Target, a methyltransferase domain-containing protein: METDHTAVERRLLDEALRPGTIALDAGCGRTTRLRNYRDRIVRLVGIDADEEAGRANPYLDEFLPTDLDDPLPFEDASFDLVYANFVLEHLAHPDRAFTEWRRVLRPGGSLLLLTSNRASPLMAAADRLPERLRLSIKRRGAGAAERDVYPTRYLANTPRRLAQMAVAAGFEPISVECVGTLHRYGARVPGAARVLRTVERLLPVDRRSTIVAAYR

Starting design, a 71-residue minibinder: LDELSDEELDEMILEDPPVMSFYRSEVYRIYRRSRRRGGGRSSSGRFSRADRAEIERLRRRLARLFVELLA

The binder's first helix lies against target R30, T31, R33 and R35. Its second runs from target Y185 past F86 and H90 to the acidic D67 and D70. The following loop meets target D50, and the third helix reaches target E52, L133 and Y185.

All structures and outcomes here are computed predictions, not measurements. Each mutant is made from the incumbent, the best design so far.

## Mutant 1: L14V/R46P

In complex with the target, L14V/R46P is predicted to be affinity-neutral. The shorter valine in the first helix still meets target T31 and R33, but loses T32 and the backbone hydrogen bond to R33. Loop position 46 only grazes the target with either side chain. The starting design stays.

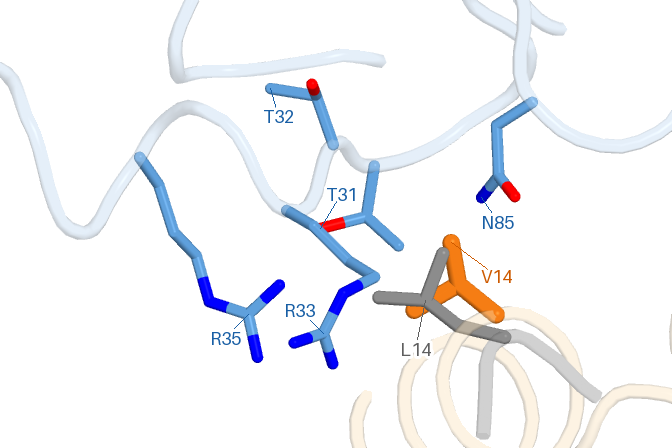
L14V beside target T31, T32 and R33, with the old side chain gray, the new one orange and target residues blue. Throughout, dashed lines are the polar contacts of just the one model drawn; only those that persist from model to model count as bonds in the text.

## Mutant 2: R24K/Y31H

With R24K/Y31H, binding is expected to increase relative to the incumbent. In the second helix, K24 gives up arginine's salt bridge to target D48 and contact with F86, but hydrogen-bonds to the target backbone at N85 as well as G27. H31 preserves tyrosine's contacts with target A49 and D67. Lysine's compact charged tip may suit these backbone carbonyls, though neither swap is tested alone. Both carry forward.

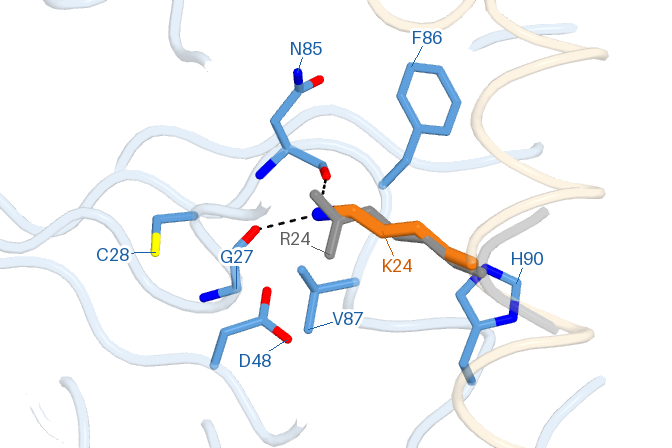
R24K among target G27, D48, N85 and H90.

## Mutant 3: E11S/F22A

E11S/F22A and the incumbent are predicted to bind about the same. S11 loses the first helix's salt bridge to target R35, while A22 meets target P130, where phenylalanine has no lasting contact in the incumbent. Gains and losses may cancel, and neither swap is kept.

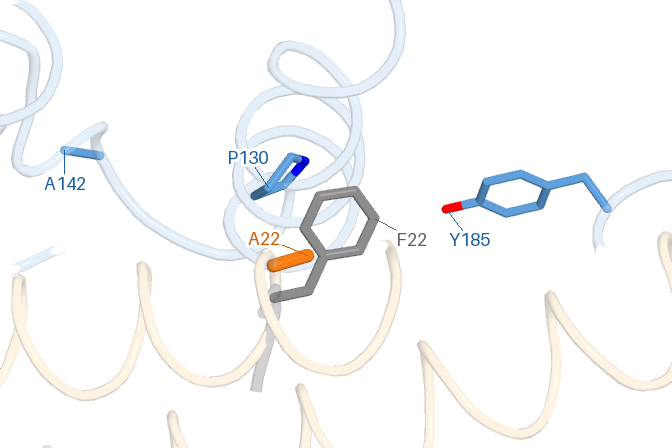
F22A near target P130, A142 and Y185.

## Mutant 4: L14D/S44L

L14D/S44L is modelled as an affinity-reducing change and is dropped. D14 stays against target T31 and R33, trading the backbone hydrogen bond to R33 for a bond to target N85. In the loop, L44 gains contact with target T66. The cost of stripping water from a carboxylate at position 14 may outweigh these gains.

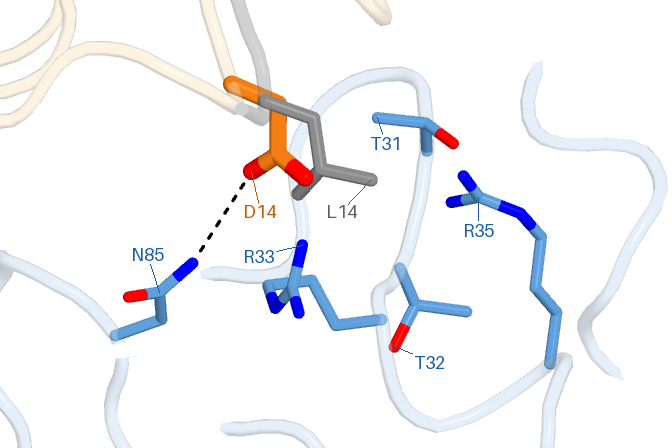
L14D beside target T31, R33 and N85.

## Mutant 5: Y28S/G45K

With Y28S/G45K, binding is expected to fall far below that of the incumbent, which stays. Serine removes the second-helix ring that rests on target H90, while loop position 45 remains at the fringe. Binder R32 and R52 also lose salt bridges to target D69 and D50, respectively. The missing ring is a plausible cause, although K45 could also disturb the loop.

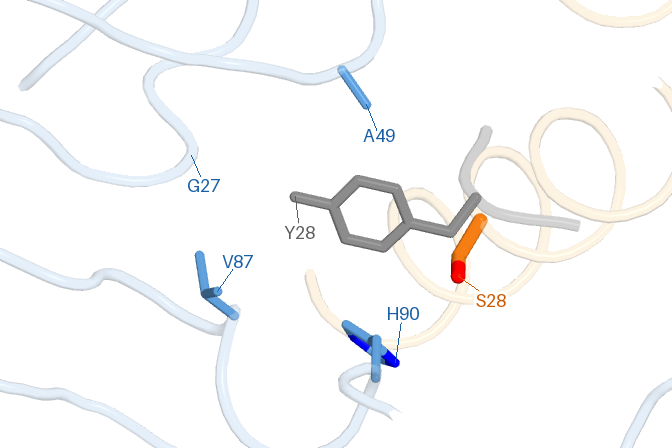
Y28S near target A49, V87 and H90.

## Mutant 6: S44A/L70R

Set against the incumbent, S44A/L70R is predicted to bind about equally and is not adopted. A44 settles against target A49, P65 and T66, whereas serine only brushes P65. In the third helix, R70 loses leucine's contact with target Y185 and approaches target R184, so charge repulsion may offset the closer loop packing.

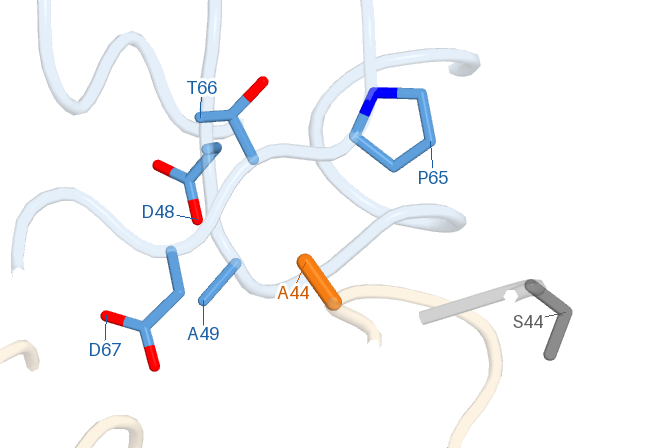
S44A beside target A49, P65 and T66, with the old binder overlaid on the new pose.

## Mutant 7: R35K/R61A

R35K/R61A is computed to be affinity-neutral, leaving the incumbent in place. Binder K35 keeps the salt bridges to target D67 and D70, suggesting that either positive side chain serves this acidic patch. A61 adds a third-helix contact with target I137 without evident net benefit.

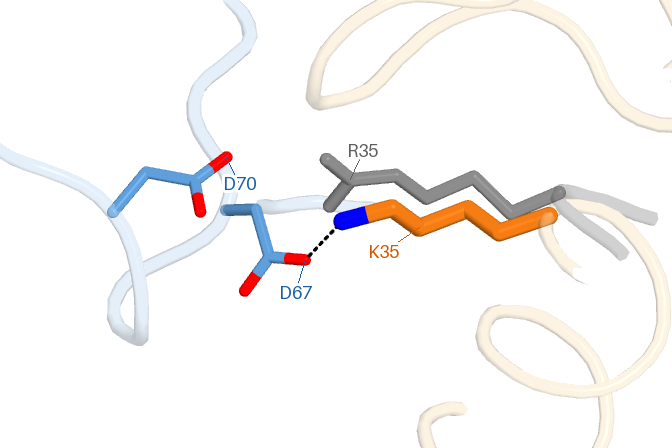
R35K facing target D67 and D70.

## Mutant 8: P18F/Y28F

With P18F/Y28F, binding is expected to rise above the incumbent's. Near the start of the second helix, F18 keeps proline's contact with target Y185 but offers a larger nonpolar surface. F28, lacking tyrosine's hydroxyl, touches target L91 as well as H90. Binder D16 and S21 gain hydrogen bonds to target Y185 and H90, respectively. Better hydrophobic packing is a likely reason, though the credit cannot be divided. Both swaps carry forward.

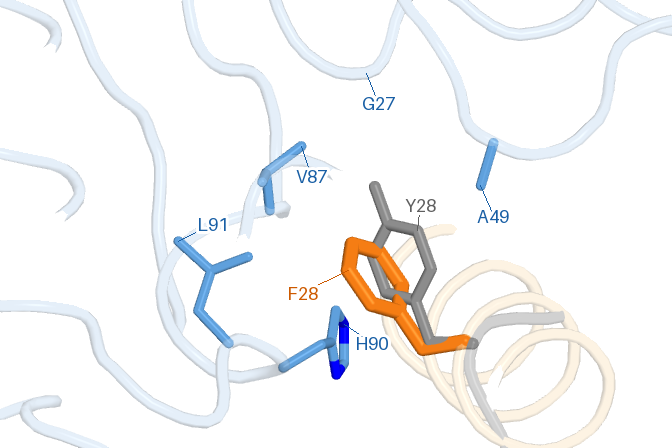
Y28F beside target V87, H90 and L91.

## Mutant 9: E26V/S42R/S44P/G45A

Compared with the incumbent, E26V/S42R/S44P/G45A is predicted to bind tighter, and all four swaps are kept. P44 nestles against target A49, P65 and T66, and neighbouring binder S43 gains a hydrogen bond to target D70. V26 loses a salt bridge to target K138, A45 loses a backbone hydrogen bond to target E51, and position 42 still makes no stable contact. Alanine at 44 reaches the same residues in the neutral mutant 6, so loop stiffening by P44 and A45 may matter alongside packing.

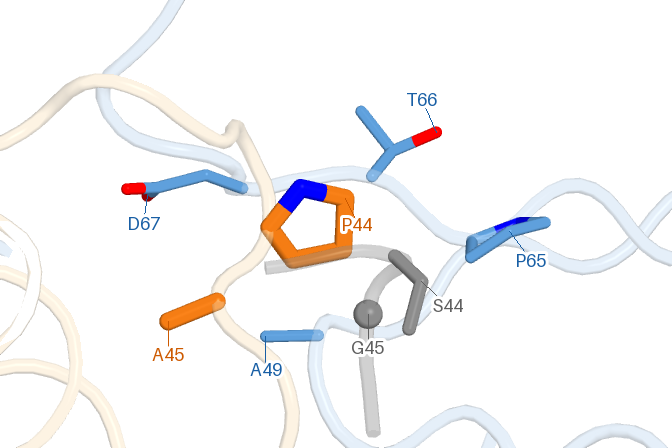
S44P/G45A near target A49, P65 and T66, with the old binder overlaid on the new pose.

## Mutant 10: D10N/P44L

In the modelled complex, D10N/P44L reduces affinity, and it is discarded. N10 still touches target R30 and T31 but lacks the charge for a salt bridge, and binder D6 loses its bridge to R30 too. L44 shifts from target A49 toward D67, and binder S43 lets go of target D70. Weaker charge pairing or a looser loop could be responsible.

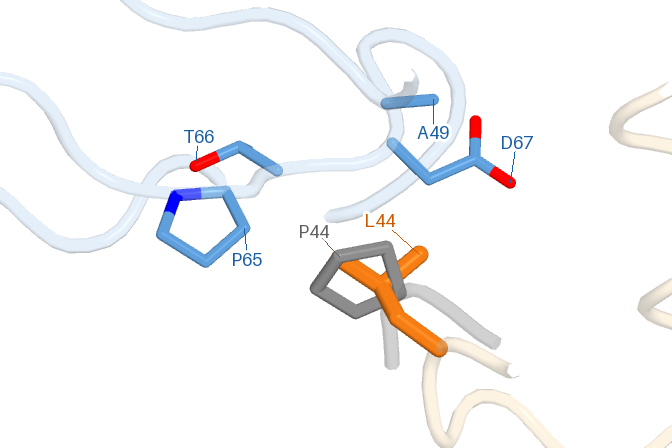
P44L beside target A49, P65, T66 and D67.

## Mutant 11: L14A/F18P/F28Y/P44R

With L14A/F18P/F28Y/P44R, binding is expected to decrease sharply, so the incumbent stands. A14 scarcely reaches target T31 and loses R33, while P18 loses the contact that F18 now makes with target M123. Y28 retains target H90 and L91. R44 gains a salt bridge to target E51 but leaves A49 and T66. Packing lost at several sites probably adds up.

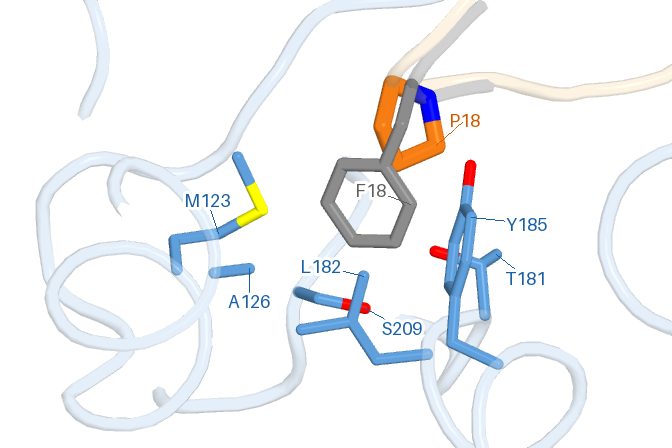
F18P among target M123, L182 and Y185.

## Mutant 12: D10L/L14M/F47L/E68D

Against the incumbent, D10L/L14M/F47L/E68D is predicted to bind far more weakly and is set aside. L10 forfeits the salt bridge to target R30, while M14 adds contact with target T32. L47 still meets target D50, and D68 keeps the backbone hydrogen bond to target R188. Binder P44, however, slips off target A49 and P65. The lost charge and displaced loop are plausible causes.

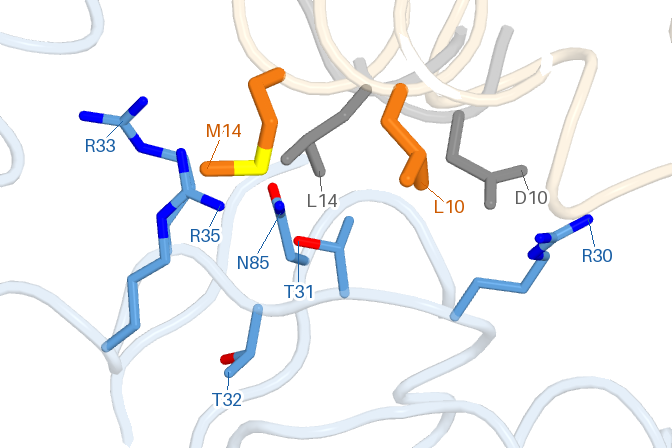
L14M/D10L along target R30, T31, T32 and R33.

## Mutant 13: R33L/A45G

R33L/A45G is a predicted affinity-reducing change and is not kept. Binder position 33, previously free of stable contacts, now skims target G141 and A144. G45 gains a backbone hydrogen bond with target A49, but binder S43 loses its bond to target D70. The contacts do not clearly explain the result; glycine may make the loop too flexible.

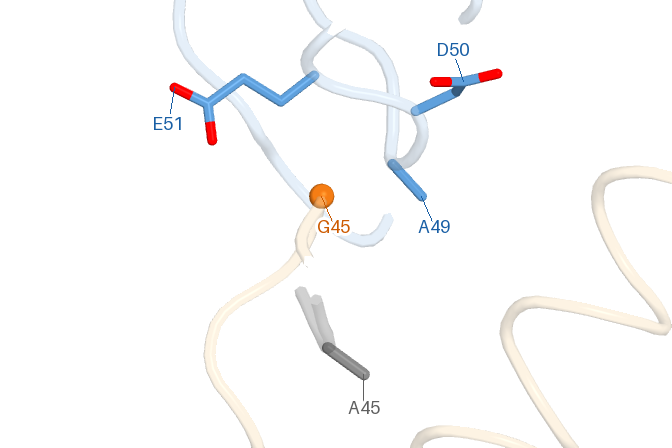
A45G near target A49, D50 and E51, with the old binder overlaid on the new pose.

## Mutant 14: D10S/L14D/M20L/F47Y

With D10S/L14D/M20L/F47Y, binding is expected to decrease, and the incumbent remains. S10 loses target R30 entirely, and D14 again exchanges its backbone bond to target R33 for a bond to N85. L20 and Y47 preserve contacts with target F86 and D50, respectively, although binder P44 leaves target A49 and T66. Moving the acid from position 10 to 14 may suit this surface poorly.

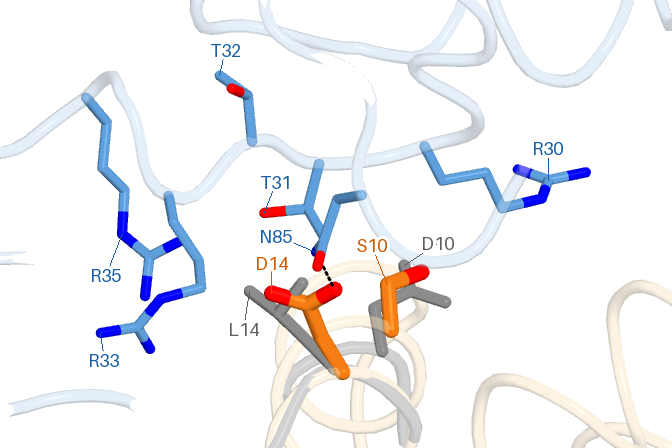
L14D/D10S beside target R30, T31, R33 and N85.

## Mutant 15: R29S/L65Y

R29S/L65Y is predicted to bind about as tightly as the incumbent, which is retained. S29 in the second helix picks up target Y150, where arginine has no lasting partner. Position 65 in the third helix stays disengaged with either side chain. Both positions appear peripheral.

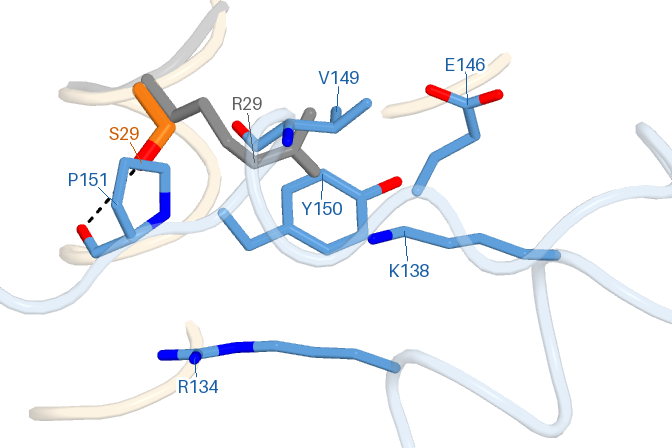
R29S near target R134, K138 and Y150.

## Mutant 16: D6M/F47L

D6M/F47L is computed to reduce affinity greatly and is rejected. M6 loses the salt bridge to target R30, and binder D10 loses its own as well. In the loop, L47 no longer holds target D50. Both mutants containing F47L fare far worse, but each also removes an acid facing target R30, so the causes cannot be separated.

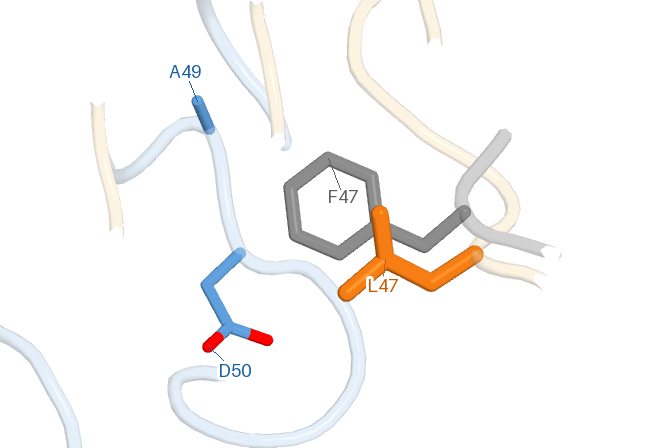
F47L beside target A49 and D50.

## Mutant 17: D10E/F18V

With D10E/F18V, binding is expected to fall below the incumbent's, and neither swap is kept. E10 maintains the salt bridge to target R30, but binder D6 loses its bridge. V18 keeps target Y185 and gains P130 while giving up M123 and L182. Valine may be too small for this hydrophobic patch, and the longer acid may disturb the pairing around target R30.

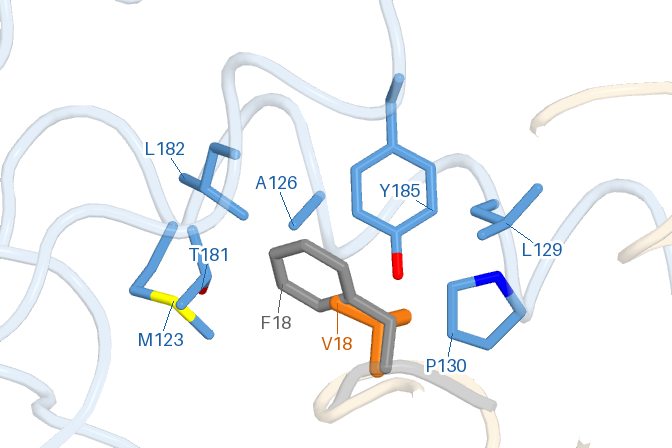
F18V among target M123, P130, L182 and Y185.

## The final design

The best design is mutant 9, which combines R24K/Y31H, P18F/Y28F and E26V/S42R/S44P/G45A. It is predicted to bind far better than the start, and its interface is modelled with confidence.

Final sequence: LDELSDEELDEMILEDPFVMSFYKSVVFRIHRRSRRRGGGRRSPARFSRADRAEIERLRRRLARLFVELLA

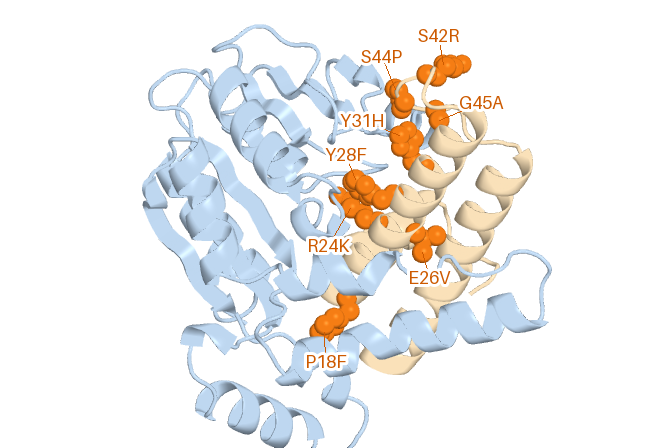
The final complex, with the target pale blue, the binder pale orange and side chains that differ from the start as orange spheres.

## What the target favors

Because the swaps come in groups, individual preferences are inferred. In the first helix, the predictions favor aspartates at 6 and 10 facing target R30, and leucine at 14 against target T31 and R33, with valine tolerated. In the second, they favor phenylalanine at 18 against target M123, L182 and Y185, lysine at 24 for the target backbone at G27 and N85, phenylalanine at 28 against target H90 and L91, and a positive side chain at 35 for target D67 and D70. The unchanged binder D16 and S21 supply polar links to target R184 and H90, while binder P17 and M20 cover target F86.

In the loop, the predictions favor P44 and A45 near target A49, with F47 against target D50. They disfavor designs that remove the acids facing target R30, put aspartate or alanine at 14, shrink the side chains at 18, 28 or 47, or replace P44 with a long side chain or A45 with glycine.